Side-chain replacements in a minibinder against glutaredoxin 3

The target was glutaredoxin 3, a small redox protein of the thioredoxin fold. Its site combined strand residues, a helical face and the adjoining loops, with hydrophobic side chains lying among charged ones.

Target sequence: MRHFKIITQDDCKYCDRAKALIREMGDTFSEINLSTFTEEARGAFKKRYGTVPQVFLETVRIGGSDDLAAWYAT

Starting binder, a 93-residue minibinder: DLFEAHLKFIKAIMREAKSYIEGLEWGADLAADYAREDGDDNMLFIAEQLRKRLNRAERRARRARRAGRRREEEEDDFDLEEEFEEILAELAA

Co-folded model of the target and the binder:
């Protein structure tokens, strides 16, 4: 059983997909939703990562929803 | 500018974390990711300092649970932004 960290926002289909996948695999996650952040903070995120979701496992960034699916397939 | 943008996001994430330990985990992991990607020694220092604080906090929480104290009481004594600013001050020194 693993514990992921995931950065999300409201109205995000890929975020919902990533969370559903983690639950389906029997793992857990902590979530931080950017929709309540200031525009400045969201802008800083966008500059580095571009999009949501961003999924982390410990110190390793897995990436987005498709990257998580690929990670599980290995 | 890029460094400053990363700091702003890390601070925002740590502020939104549900606990002191989780805030340190998020901050340390994000700072390490930024340092690795950009080769930024200052961000690496921040990541290392956040990791050290995380390890101390986890040890204290484990000891408190064995002693019957609740983790929440321990976490109420800490201020994540104050910790972060202390790290920044050390970096500037």
């Amino acid at each position: 059983m693993r514990h992921f960290k995931i950065i999300t926002q409201d109205d995000c289909k890929y975020c919902d997909r990533a969370k559903a996948l983690i639950r389906e695999m029997g793992d857990t996650f902590s979530e931080i939703n950017l929709s309540t952040f200031t525009e400045e903070a969201r802008g800083a995120f966008k500059k580095r990562y571009g999009t949501v979701p961003q999924v982390f496992l410990e110190t390793v960034r897995i990436g987005g929803s498709d990257d998580l699916a690929a990670w599980y397939a290995t | 500018d890029l460094f400053e943008a990363h700091l702003k996001f890390i601070k925002a994430i740590m502020r939104e974390a549900k606990s002191y330990i989780e805030g340190l985990e998020w901050g340390a992991d994000l700072a390490a990711d930024y340092a690795r990607e950009d080769g930024d020694d200052n961000m690496l220092f921040i990541a290392e300092q956040l990791r050290k604080r995380l390890n101390r906090a986890e040890r204290r929480a484990r000891r408190a649970r064995r002693a019957g104290r609740r983790r929440e009481e321990e976490e109420d004594d800490f201020d994540l932004e104050e910790e972060f600013e202390e790290i920044l001050a050390e970096l500037a020194a």

The binder's first helix lay against target F37, E40, K47 and R48, while its second ran from target K5 and I32 to F56 and Y49. All structures and outcomes here are model predictions, and none was tested at the bench. Each trial changed the binder and was compared with the baseline, meaning the best design up to that point.

Consider first L30I, which improved predicted binding. Both leucine and isoleucine packed against target F56, and binder A5 picked up a contact with target A44. With the partner unchanged, the branched shape of isoleucine may simply have fitted better. L30I entered the baseline.

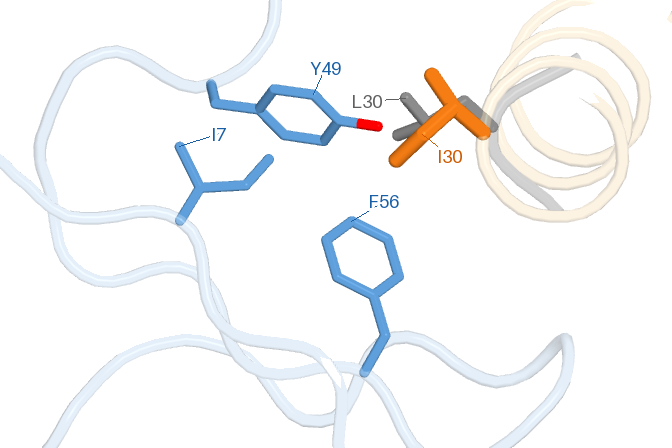
L30I beside target I7, Y49 and F56, with the old side chain gray, the new one orange and target residues blue. Here and below, any dashes link polar atoms that lie close in one sampled model; the text goes by what most predictions agree on, which may be fewer bonds.

Introduced into the binder, W26L+Y34D compromised the predicted affinity. The tryptophan had covered target K5, I6, I7 and I32, and the smaller leucine lost I6. D34 traded the tyrosine's packing on target R48 and Y49 for a salt bridge and a hydrogen bond, while the first helix lost some contacts. Reduced packing may have outweighed the polar gains, but either replacement could have been responsible.

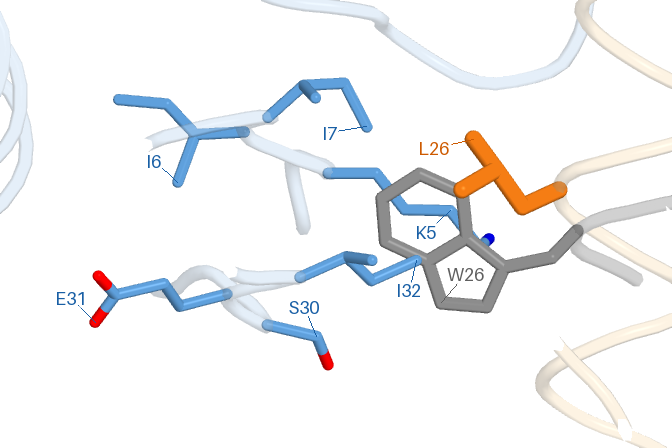
W26L against target K5, I6, I7 and I32.

E22T rendered the binder less potent in the model. The glutamate had only grazed target S30, and threonine made no lasting contact, so the interface offered little explanation.

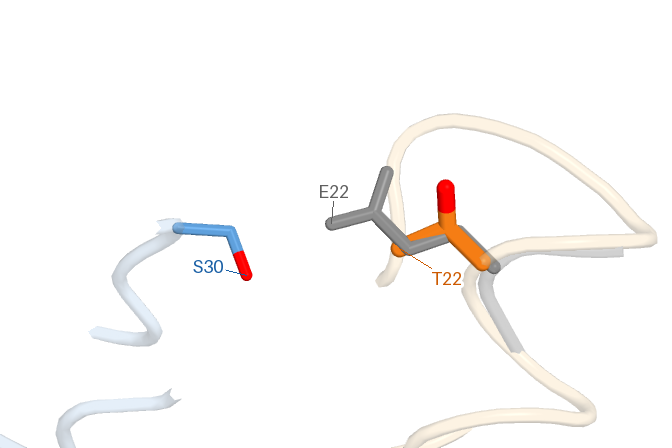
E22T near target S30.

Upon K8N+E22Y, the complex was predicted to form less readily. Y22 packed on target S30 and hydrogen-bonded to the backbone of E31, but N8 gave up the lysine's salt bridge and most of its packing with target E40. Binder L2 and I13 also lost contacts. The new tyrosine interactions were not enough to carry the pair.

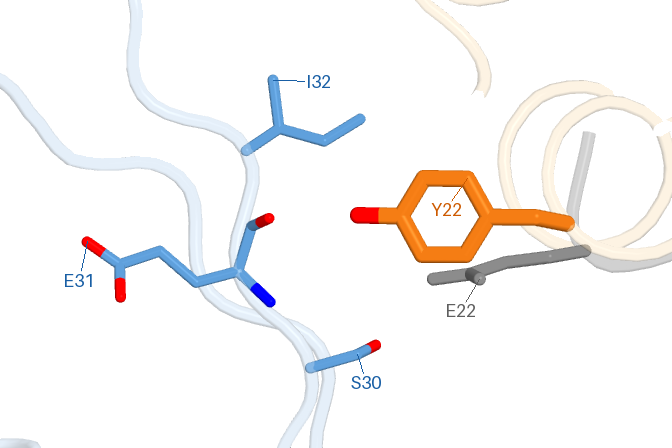
E22Y beside target S30, E31 and I32.

In the I30V variant, the binder's modelled hold on the target was about unchanged. Valine only brushed target Y49 and F56, while binder E16 and W26 gained contacts that may have compensated. The baseline kept I30.

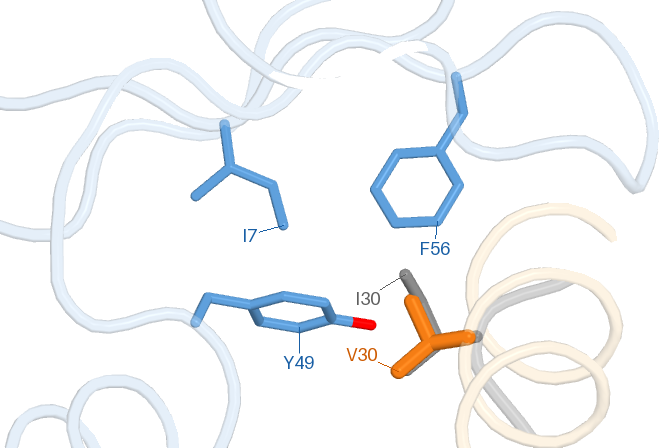
I30V near target I7, Y49 and F56.

The I30M variant was one to drop, with worse predicted binding. Methionine reached target I7 as well as F56, but binder A5 lost its contact with target A44. Since isoleucine and valine did similarly and both leucine and methionine trailed isoleucine, this spot seemed to prefer a compact, beta-branched side chain over extra reach.

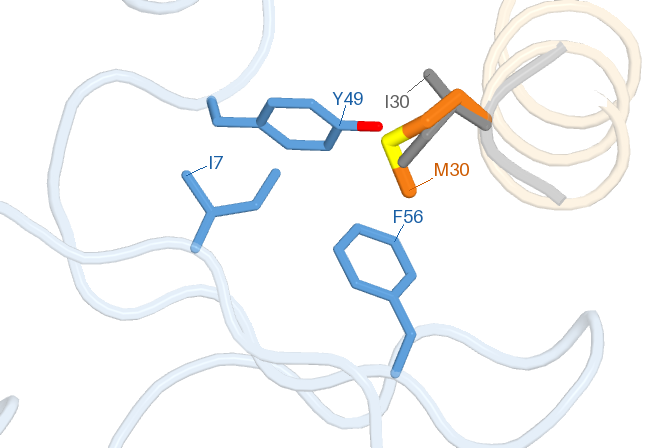
I30M among target I7, Y49 and F56.

Next came K8Y, which left predicted binding about where it was. Tyrosine swapped the salt bridge to target E40 for a hydrogen bond and packed on both E40 and A41. A positive charge here thus looked dispensable, though the baseline stayed as it was.

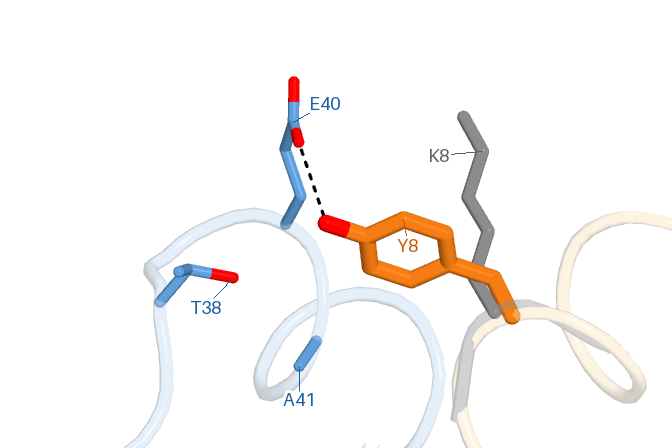
K8Y next to target T38, E40 and A41.

With A12V+E25Q, the computed affinity fell. Valine kept the alanine's contact with target F37 and added A41, but neighboring binder I13 lost target I7. Position 25 hardly reached target K5 with either side chain. The extra bulk at 12 might have shifted the helix, although the two replacements were not separated.

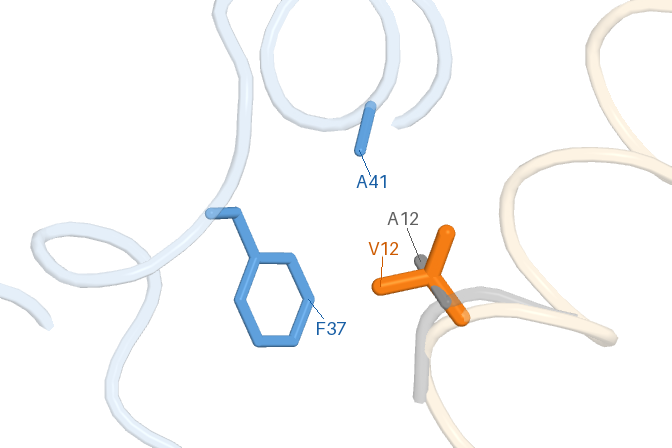
A12V against target F37 and A41.

E25W+W26R made the binder far less potent by prediction, and the model could no longer place it reliably. E25 had been marginal, whereas W26 had covered a broad patch of target strand. Arginine there would remove an aromatic surface and put positive charge near target K5, a plausible cause, though the bulky W25 may also have contributed.

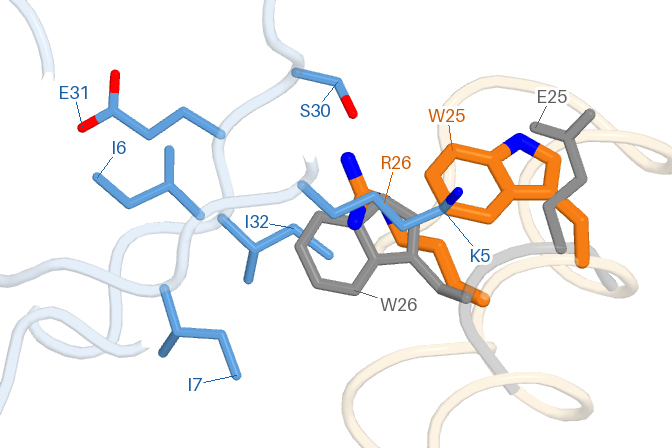
E25W+W26R laid onto the earlier design's pose, near target K5, I6, I7 and I32.

With E22L, the modelled complex formed less readily. Like threonine, leucine lost the faint contact with target S30 and found no other. Every variant lacking E22 had fared worse, possibly for reasons within the binder itself, since the contacts did not account for it.

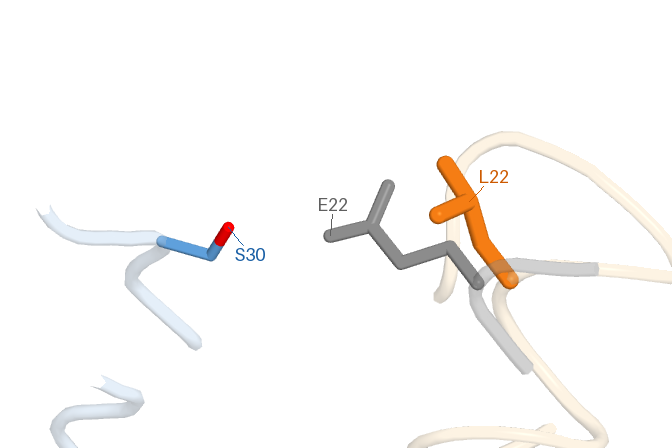
E22L near target S30.

In the D33N variant, the predicted hold on the target was far stronger. Aspartate had formed salt bridges with target R48 and R61. Asparagine lost both, kept the hydrogen bond to Y49 and the packing on F56, and added a hydrogen bond to the backbone of T59. On the first helix, binder D1 and A5 gained contacts with target K47, and H6 with R48, while binder R36 and E37 lost contacts.

An amide can donate hydrogen bonds, which a carboxylate cannot, and it costs less to bury beside an aromatic ring. That could explain why it beat a charge that looked well paired. D33N joined the baseline.

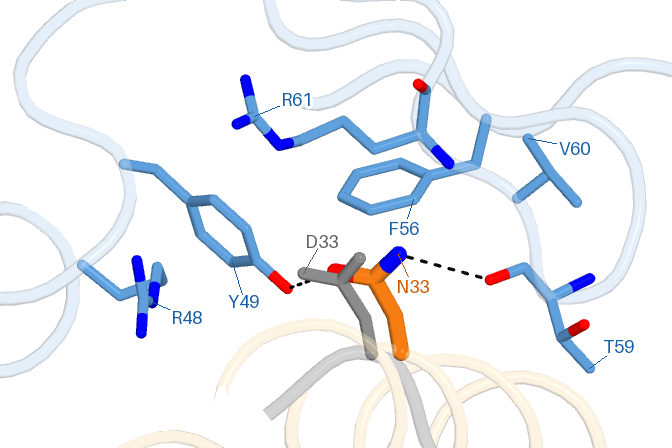
D33N among target R48, Y49, F56, T59 and R61.

The Y34I variant brought no clear gain or loss in predicted binding. Isoleucine kept the packing on target R48 but let go of Y49. Binder H6 and R36 gained hydrogen bonds while D1 and A5 lost contacts, apparently an even trade. It was not adopted from this trial.

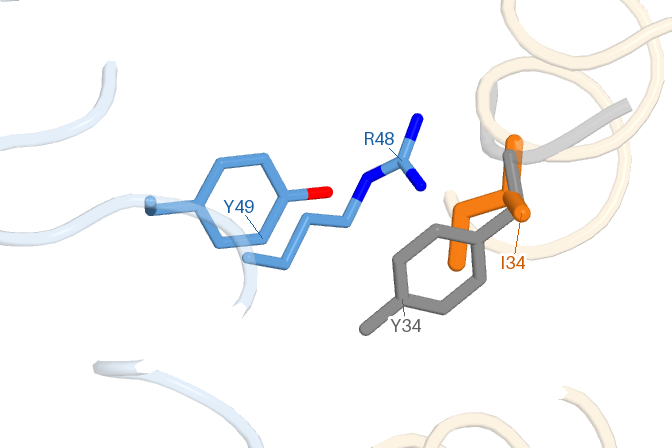
Y34I beside target R48 and Y49.

Then there was H6N, which worsened predicted binding. The histidine ring had rested against target R48, which the smaller asparagine scarcely reached. Binder D1 and A5 also lost their contacts, and a regained salt bridge from binder E37 to R48 did not make up the difference. The ring may have helped seat that end of the helix.

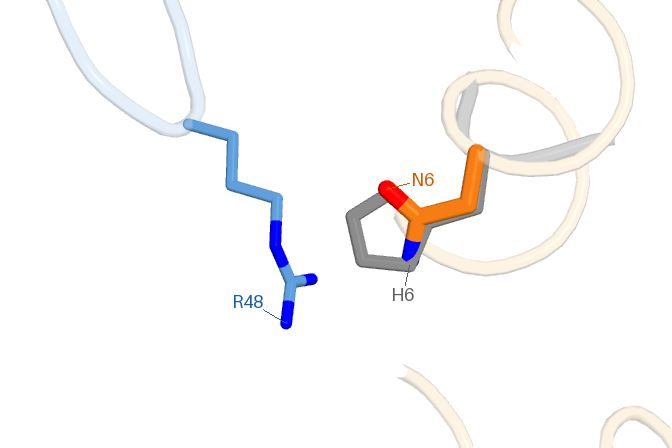
H6N next to target R48.

Introduced together, K8I+Y34I improved the predicted affinity. I8 gave up the salt bridge to target E40 but packed across E40, A41 and A44, and I34 again rested on R48. Binder F9 lost target I7 and gained R48 and Y49, and H6 hydrogen-bonded to R48. Because Y34I alone had been neutral on this baseline, the gain pointed to K8I, by itself or in concert with I34. Two alanines offer a shallow nonpolar surface that plausibly suited isoleucine. Both replacements were carried forward.

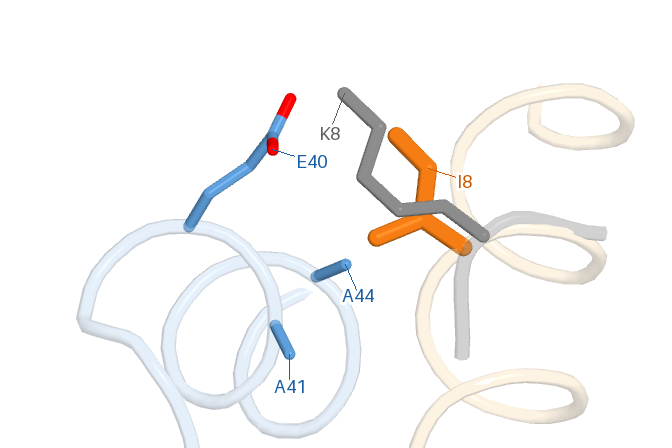
K8I against target E40, A41 and A44.

F9W+E16L left the binder far less potent in the model, with no dependable bound arrangement. F9 had nestled among target A44, F45, R48 and Y49, where tryptophan may have been too large. E16 had packed on target I32 and F37 and hydrogen-bonded to T36, a bond that a leucine side chain cannot make. Either change could have done the damage.

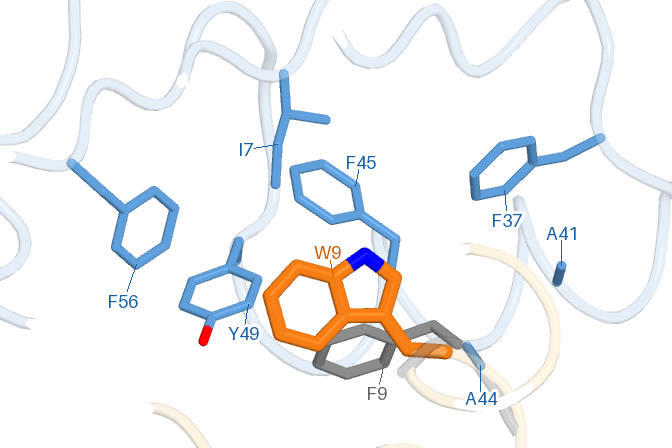
F9W amid target F37, A44, F45, Y49 and F56.

Upon I13L, the complex was predicted to form far less readily, and the binder's position became uncertain. Isoleucine had packed on target I32 and F37. Leucine is the same size and similarly hydrophobic, so the result suggested that the exact shape mattered here.

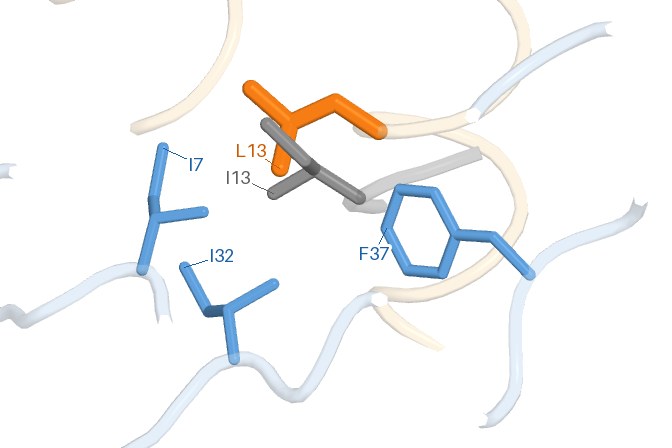
I13L near target I7, I32 and F37.

In the L2K+E25F variant, the computed hold on the target was far weaker. L2 had packed on target K47, and E25 had just reached K5, but neither new residue kept a stable contact. K2 might have been repelled by K47, and F25 removed a negative charge near K5. Their shares of the loss were unknown.

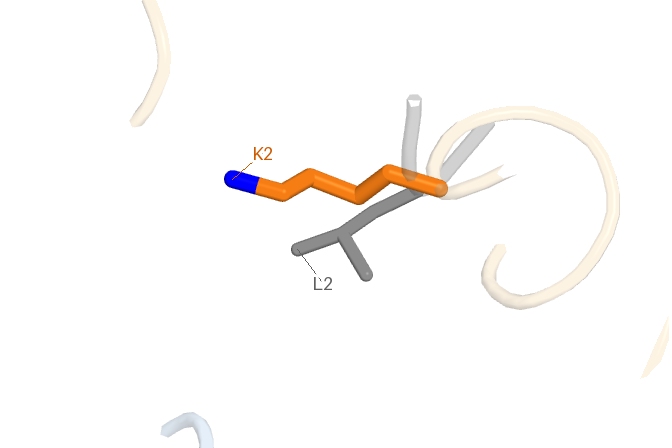
L2K, with the old binder laid onto the new pose and no target residue close enough to draw.

The R15K variant meant no real gain or loss in predicted binding. Neither side chain engaged the target consistently and the charge was preserved, so little change was to be expected. The baseline kept R15.

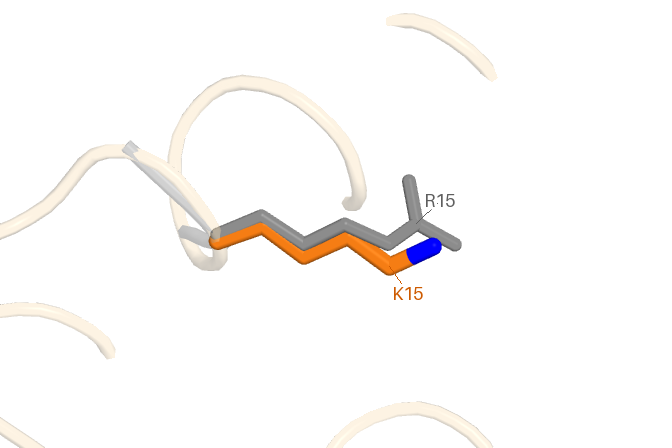
R15K, with no target residue close enough to draw.

The best design overall was K8I+L30I+D33N+Y34I. It was predicted to bind far better than the starting binder, and its interface was modelled with confidence.

Final sequence: DLFEAHLIFIKAIMREAKSYIEGLEWGADIAANIAREDGDDNMLFIAEQLRKRLNRAERRARRARRAGRRREEEEDDFDLEEEFEEILAELAA

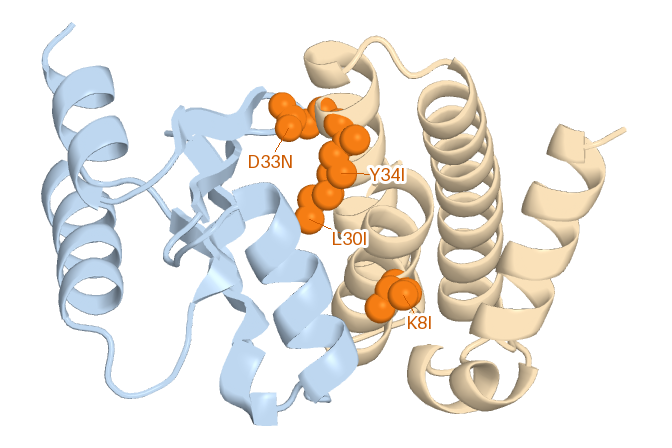
The final complex, with the target pale blue, the binder pale orange and side chains that differ from the start as orange spheres.

Taken together, the predictions favored closely fitted hydrophobic side chains on both binder helices. On the first, these were I8 over target A41 and A44, F9 against F45 and Y49, and I13 against I32 and F37, supported by the H6 ring at target R48. On the second, they were W26 across the target strands and a beta-branched residue at 30 against F56, while position 34 accepted tyrosine or isoleucine. Position 33 did much better as a neutral amide bonding to the target's T59 backbone than as an acid. Binder D29, E37 and D38 paired with target K5, R48 and R61, though their value was never tested.

The predictions argued against leucine at 13, methionine at 30, asparagine at 6 and replacing E22. More tentatively, since the edits came in pairs, they also argued against disturbing L2, F9, A12, E16, E25 or W26. Shape seemed to matter more to this target than simply adding contacts or salt bridges.